Our starting design was an 84-residue minibinder set against Csa5, a type I-A CRISPR-associated protein from Thermoprotei.

The target: MQPVRYSGLSEDEVSAVRSVARGLSYFARERVYGYVDRIANAFSVTTLRQVLTEFLRDLKSEQDRGADVFMPSAKDVETFLRIAERDLSIAKVVASLALAYSWTPRKEQEEVPEEQEGGGK

The starting binder: PSSFAKEFLKKFKKLIKFKKKKGKKIPPEQIKQFKIAVKNFKSAIERGLFDTEEAKKIFDKMKELVKENPDLFGDNPELIKALD

A model of the two together, with the target as the first chain:
């Protein structure tokens, strides 16, 4: 199976990777769960799916407790897993992005576009 | 569209701005996390997931940022080497 190149990913696939990374970033700050490491080092898509299922249950639980989390959609998760079926190394990419997303507070991540909402420029 | 590598660099730059605003060094735990993230990205690049030339430019820029900000990163030759 050939490696997946970024230039070969559709807009939906790119969006799915970002979505999973944004959700996962919450647990990059809560290292006790170890989800970032477990996803980066998953040795099969079966293991990756299991870890993602656990991650999403815990993320939902945190959301229900009032945490400000980004919840990836089921569609984005499945899209990400289909990429991983082609090249498991995408799991390392999503883990790296999750760490990067955690480097600043989530609200600052979401409010990065402080420039004018001038979509017409 | 932006590549994942460009987005990674964007977040690294924001971390630098955030820490400079606070006047604080990056905690050792965050430096460790950064090294892990770089290692994972390099592994994906070596498998051909990213454009090699773009990736080189991005890592070179990150290396420059580390060298330009010793107040944040300290003297960290292993981090510089990791970005090679």

The binder lay with two helices against a largely helical face of Csa5. From the first helix, Phe4 reached into a hydrophobic patch around the target's Val14, Val17 and Val93, while Phe8, Phe12 and Leu15 gathered around the target's Trp103. The second helix ran along the target from Ser89 to Leu99, and the loop after it met the target's Tyr6.

Every structure and effect that follows was computed, not measured, by predicting each complex and comparing the interfaces. Each candidate was built on the baseline, the best design up to that point, and judged against it.

## Candidate 1: P1S, K11Q and S43E

We began with three mutations together. The binder's Pro1 had brushed the target's Tyr6, Lys11 had rested against the target's Ala100, Tyr101 and Trp103, and Ser43 had touched the target's Lys92. The predicted verdict was beneficial, and this became the baseline.

Ser1 made no lasting contact, Gln11 kept the lysine's partners, and Glu43 formed a salt bridge with Lys92. That pairing is a tempting explanation, but the three arrived together, so none could claim the credit.

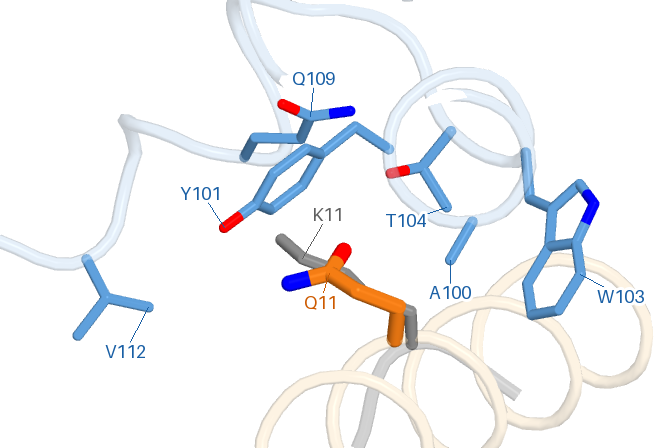
K11Q beside the target's Ala100, Tyr101 and Trp103, with the old side chain in gray, the new one in orange and target residues in blue. These views use one predicted model apiece and draw its polar contacts as dashes; the text follows the consensus of the predictions, so the two can differ.

## Candidate 2: F4Y

The binder's Phe4 sat among the target's Leu9, Val14, Val17, Val93 and Leu97. With F4Y, predicted affinity decreased relative to the baseline, and we left it behind.

Tyrosine held on to only Val93 and Leu97, and the binder's Phe41 also lost contacts. A hydroxyl is costly to bury without a partner, which may have pushed the ring out of place.

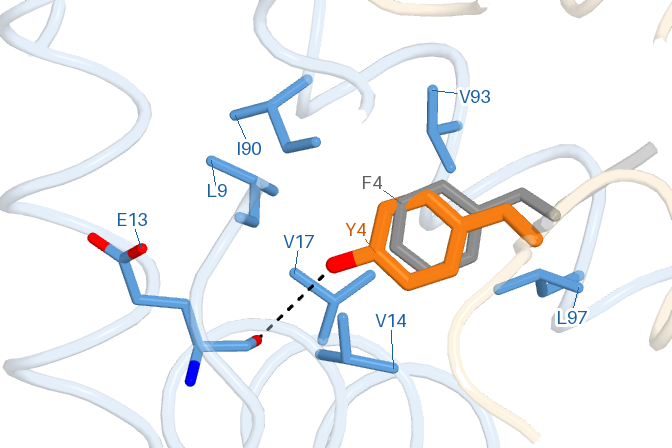
F4Y among the target's Leu9, Val14, Val17, Val93 and Leu97.

## Candidate 3: F50I

In the binder's loop, Phe50 leaned on the target's Tyr6 and Val93. Introducing F50I was predicted to raise binding, so it was carried forward.

Isoleucine only grazed those residues, while the binder's Phe4 gained the target's Ile90 and the binder's Phe41 lost the target's Leu97. Perhaps the smaller side chain let its neighbors settle, though the contacts gave no clear explanation.

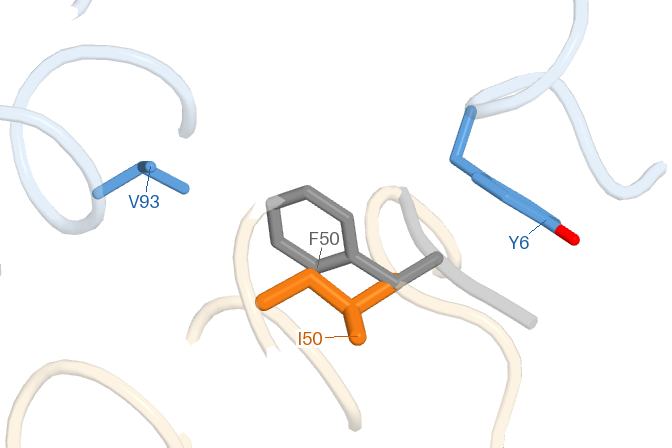
F50I next to the target's Tyr6 and Val93.

## Candidate 4: N40S

On the binder's second helix, Asn40 lightly touched the target's Ala40, Lys92, Ala95 and Ser96. Predicted binding after N40S was weaker, and the baseline stood.

Serine kept only faint contact with Lys92 and Ser96. Shortening the side chain probably left a loosely filled spot emptier still.

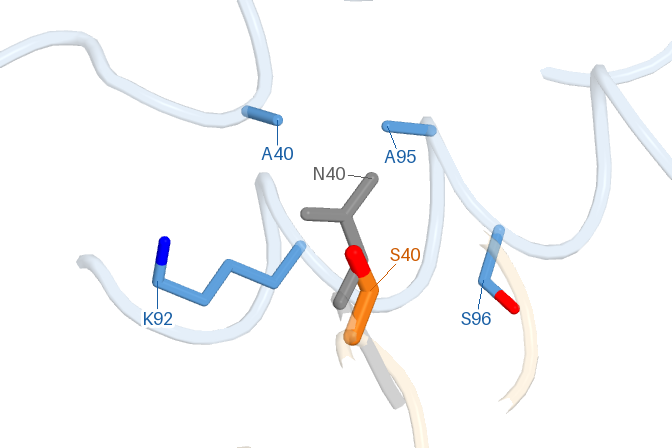
N40S facing the target's Ala40, Lys92, Ala95 and Ser96.

## Candidate 5: S2N

Near the binder's N-terminus, Ser2 skimmed the target's Val14 and Arg18. The S2N form was predicted to grip about as tightly, and was not kept.

Asparagine sat more firmly against Val14, but this contact at the rim apparently counted for little.

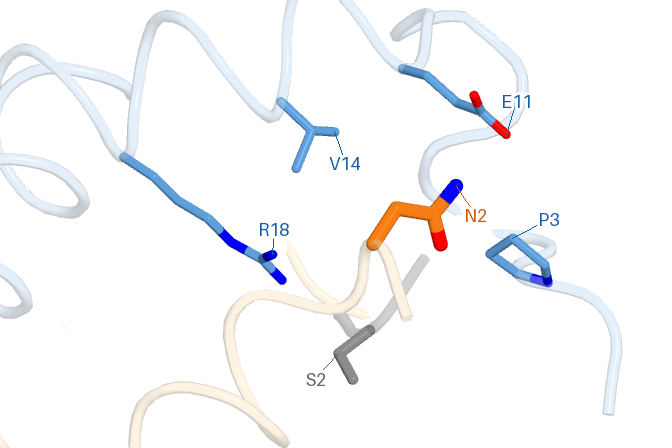
S2N near the target's Val14 and Arg18.

## Candidate 6: F4Y, F8Y and A37V

Here the binder's Phe4 started in its hydrophobic patch, Phe8 against the target's Ala100 and Trp103, and Ala37 against the target's Leu99, with a backbone hydrogen bond to the target's Ser96. The computed verdict on the three mutations was strongly detrimental, and all were discarded.

Tyr4 lost the target's Leu9, Val14, Val17 and Ile90. Tyr8 left Trp103 and hydrogen-bonded to the backbone of Ser96, while Val37 lost its own bond to that serine. Extra bulk at three close-fitting sites may have unseated the binder, but we could not divide the blame.

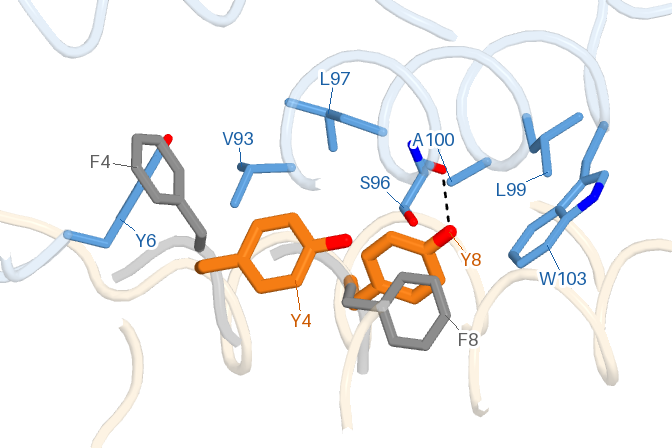
F4Y and F8Y with the target's Tyr6, Val93, Ser96, Leu97, Ala100 and Trp103.

## Candidate 7: I36F

The binder's Ile36 lay against the target's Leu99. For I36F, predicted affinity roughly matched the baseline, which stayed in place.

The ring kept Leu99 and also reached the target's Asp37. A carboxylate offers little to a hydrophobic ring, which may be why the extra reach went unrewarded.

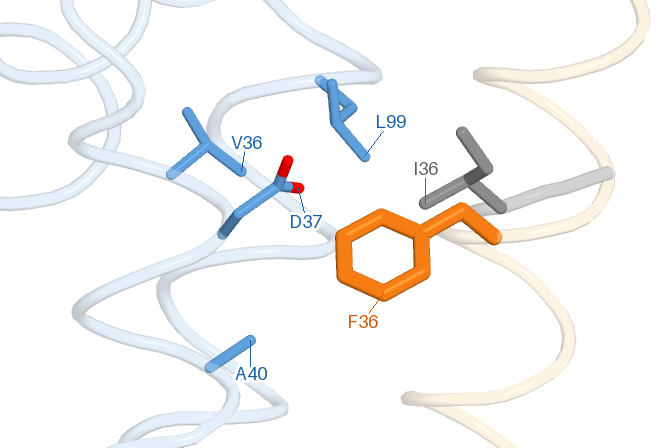
I36F beside the target's Asp37 and Leu99.

## Candidate 8: N40F

We returned to the binder's Asn40, with its light contacts to the target's Ala40, Lys92, Ala95 and Ser96. Introducing N40F was predicted to strengthen binding, and it joined the baseline.

Phenylalanine nestled against Ala40, Ala95 and Ser96 and extended to the target's Leu99. Small target side chains leave room for a ring to bury nonpolar surface. Taken with the serine result, this suggested a hollow that rewarded filling.

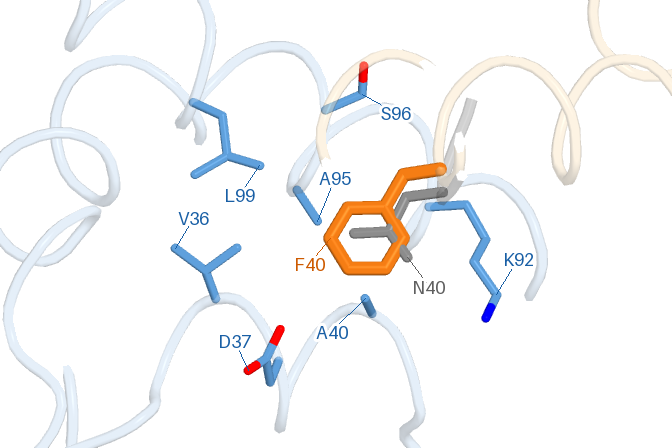
N40F among the target's Ala40, Ala95, Ser96 and Leu99.

## Candidate 9: I36T

The binder's Ile36, still resting on the target's Leu99, next became threonine. Predicted binding after I36T was about the same, so isoleucine stayed.

Threonine also touched Leu99. With both a larger and a smaller, more polar residue tolerated, this position seemed undemanding.

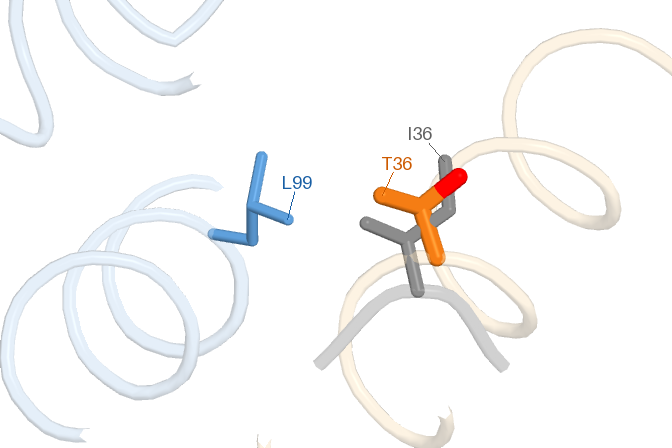
I36T against the target's Leu99.

## Candidate 10: Q33R

The binder's Gln33 touched the target's Leu99 and hydrogen-bonded to its Ser102 and Trp103. The Q33R form gripped less tightly in the prediction, and was dropped.

Arginine lost both hydrogen bonds and only brushed the target's Ala28, Leu99 and Ser102. New bonds elsewhere, from the binder's Lys14 and Arg47, did not compensate. The long, charged side chain probably fitted this polar niche poorly.

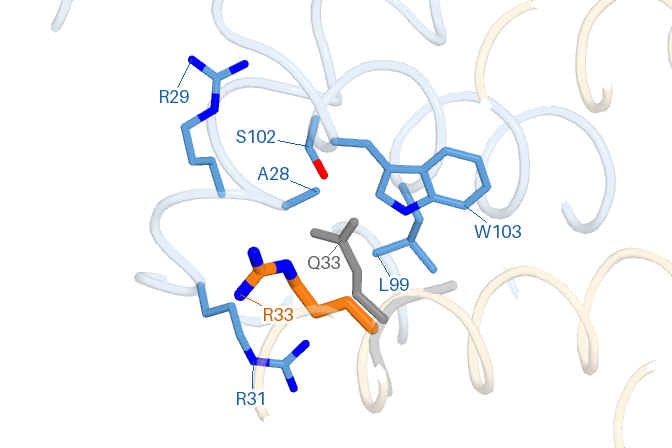
Q33R near the target's Ala28, Arg29, Arg31, Leu99, Ser102 and Trp103.

## Candidate 11: F18Y

The binder's Phe18 lay along the target's Thr104, Pro105 and Glu108. The predicted verdict on F18Y was inconsequential, and we did not adopt it.

Tyrosine kept the same partners. Beside this fairly polar loop, its hydroxyl could presumably remain in water.

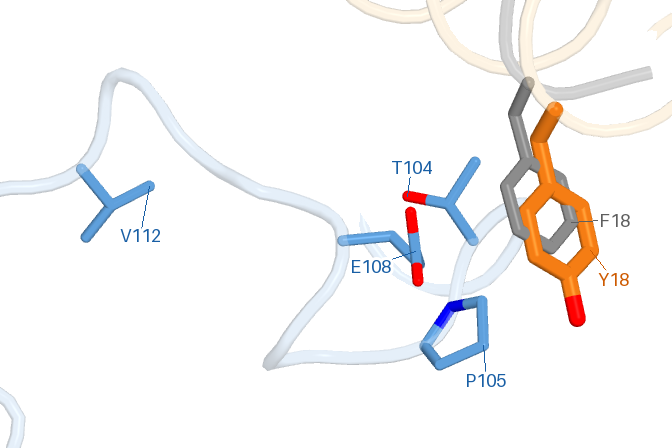
F18Y alongside the target's Thr104, Pro105 and Glu108.

## Candidate 12: A5L

Ala5, on the binder's first helix, had no persistent contact with the target. With A5L, computed affinity stayed level with the baseline, and alanine remained.

Leucine did not engage the target either. The binder's Phe41 and Leu49 picked up contacts, but these brought no evident advantage.

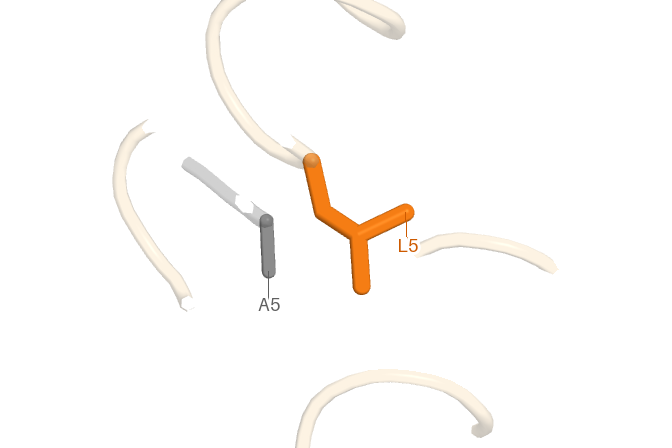
A5L, with no target residue close enough to be drawn.

## Candidate 13: F34H

The binder's Phe34 was among the residues surrounding the target's Trp103. Introducing F34H was predicted to leave binding intact, and the baseline did not change.

Histidine still met the tryptophan, suggesting that a smaller, more polar ring could do this job.

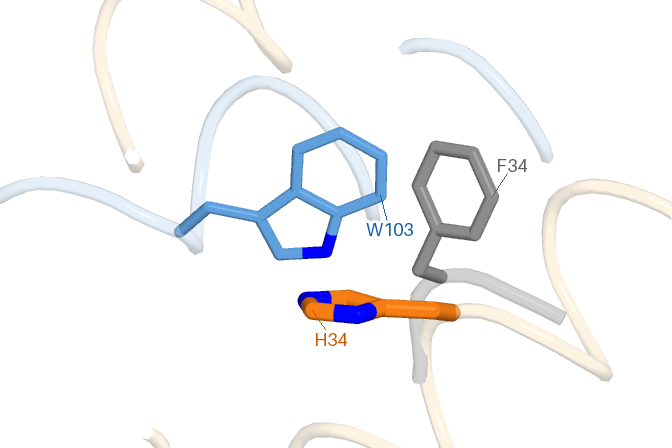
F34H against the target's Trp103.

## Candidate 14: R47H

Late in the binder's second helix, Arg47 touched the target's Ser89. Modelled binding after R47H was essentially unchanged, so arginine stayed.

Histidine preserved that contact. The starting design's salt bridge from Arg47 to the target's Asp87 was already absent from the baseline, so there was probably little to lose.

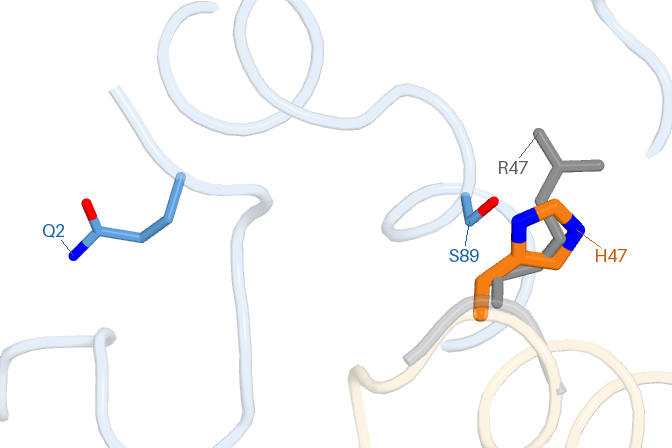
R47H near the target's Gln2 and Ser89.

## Candidate 15: E43K

The binder's Glu43 formed a salt bridge with the target's Lys92, and E43K reversed its charge. This form was predicted to grip just about as tightly, and we kept glutamate.

Lysine still lay against Lys92, without the bridge. Exposed ion pairs are often worth little because water screens them. This result also cautioned against crediting the bridge for the first candidate's gain.

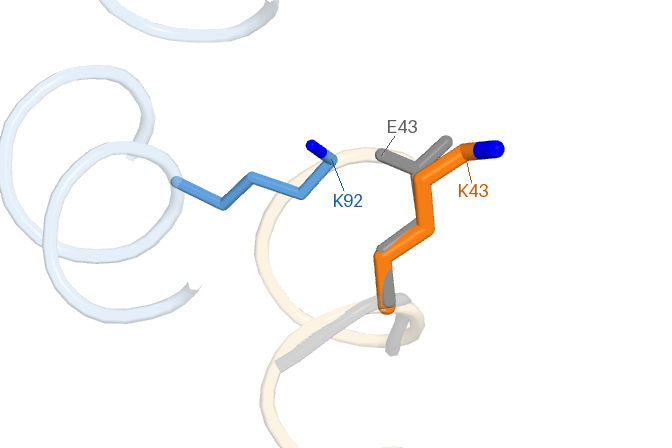
E43K beside the target's Lys92.

## Candidate 16: Q33T

We came back to the binder's Gln33, which touched the target's Leu99 and bonded to its Ser102 and Trp103. The computed verdict on Q33T was neutral, and glutamine remained.

Threonine gave up Ser102 but retained Leu99 and the hydrogen bond to Trp103. Arginine had loosened the first and lost the second, so these may have been the interactions that mattered.

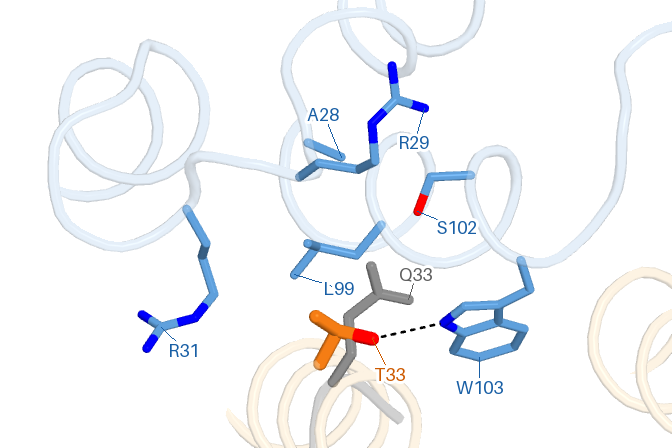
Q33T near the target's Leu99, Ser102 and Trp103.

## Candidate 17: F4Y

On the current baseline, the binder's Phe4 touched the target's Leu9, Val14, Val17, Ile90 and Val93. This time, predicted affinity with F4Y about matched the baseline, and phenylalanine stayed.

Tyrosine again withdrew from much of the patch, lying against the target's Tyr6, Val93 and Leu97, but now it hydrogen-bonded to the target's Ser96. That bond may have offset the lost packing. The same mutation could evidently fare differently as the surrounding design changed.

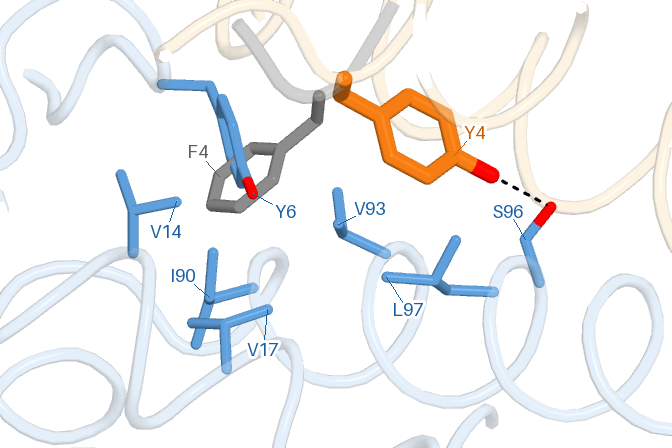
F4Y with the target's Tyr6, Val93, Ser96 and Leu97.

## Candidate 18: K10R

The binder's Lys10 made no regular contact with the target. Introducing K10R left predicted binding much as it was, and it was not retained.

Arginine came near the like charge of the target's Arg18, but any repulsion seemed too mild to matter.

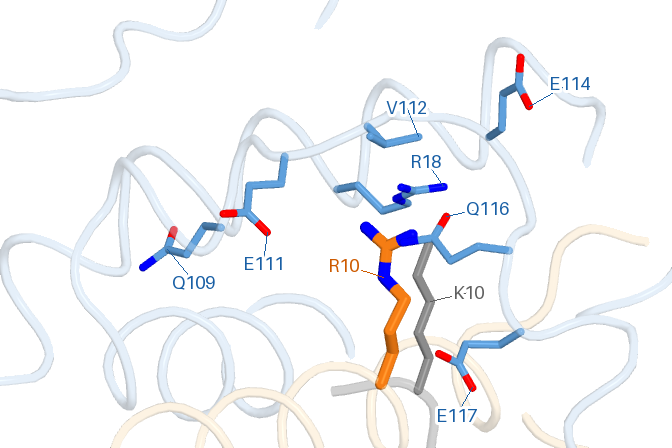
K10R near the target's Arg18, Gln109, Glu111 and Glu114.

## Candidate 19: F4R

The binder's Phe4, seated among the target's Leu9, Val14, Val17, Ile90 and Val93, was changed to arginine. Predicted binding after F4R was far weaker, and the baseline held.

Arginine hydrogen-bonded to the target's Tyr6 and kept Val93, but abandoned the rest of the patch and approached the target's positive Arg18. The binder's Glu7 also lost its packing against the target's Tyr101. Lost hydrophobic burial and charge repulsion probably acted together.

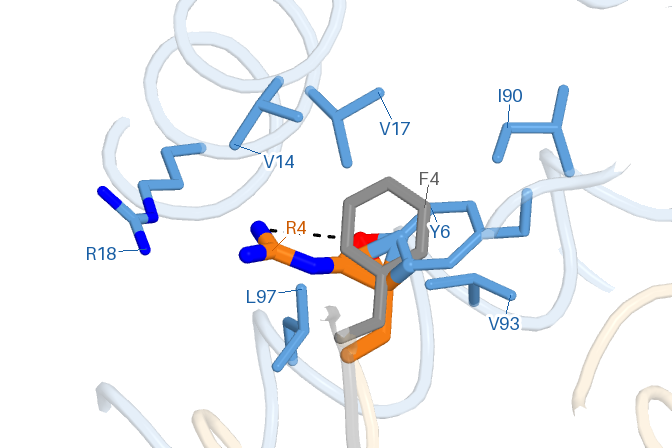
F4R among the target's Tyr6, Val14, Val17, Arg18 and Val93.

## The resulting design

The best design overall was candidate 8, carrying P1S, K11Q, N40F, S43E and F50I. It was predicted to bind far better than the starting design, with a confidently modelled interface.

Its sequence: SSSFAKEFLKQFKKLIKFKKKKGKKIPPEQIKQFKIAVKFFKEAIERGLIDTEEAKKIFDKMKELVKENPDLFGDNPELIKALD

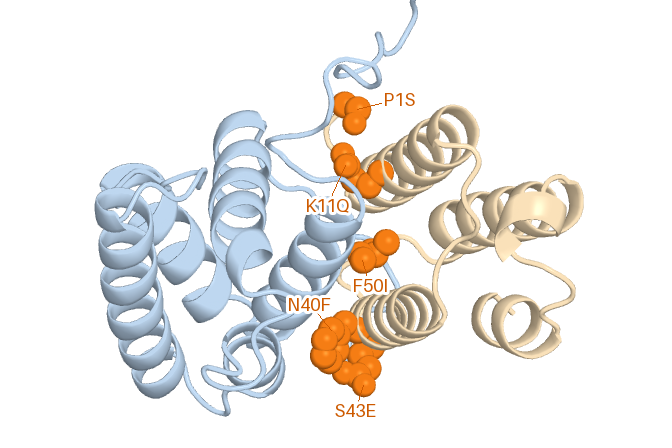
The whole final complex, with the target in pale blue, the binder in pale orange and the side chains that differ from the start as orange spheres.

So what did this target want? The predictions favored phenylalanine at binder position 4, in the patch formed by the target's Leu9, Val14, Val17, Ile90 and Val93. They favored a large hydrophobic ring at position 40, over the target's Ala40, Ala95, Ser96 and Leu99, and isoleucine over phenylalanine at position 50. At position 33, they preferred an uncharged polar residue able to hydrogen-bond to the target's Trp103.

That tryptophan stayed surrounded by the binder's Phe8, Gln11, Phe12, Leu15 and Phe34, and the binder's Glu7 stayed paired with the target's Arg18, although among these only position 34 was tested alone. Binder positions 2, 5, 10, 18, 34, 36, 43 and 47 tolerated the substitutions tried, without gain.

The predictions argued against arginine at 4 or 33, a smaller residue at 40, and the combination of F4Y, F8Y and A37V. Tyrosine at 4 was at best neutral. Overall, they favored well-fitted hydrophobic side chains in the target's hollows and were largely indifferent to charges along the rim.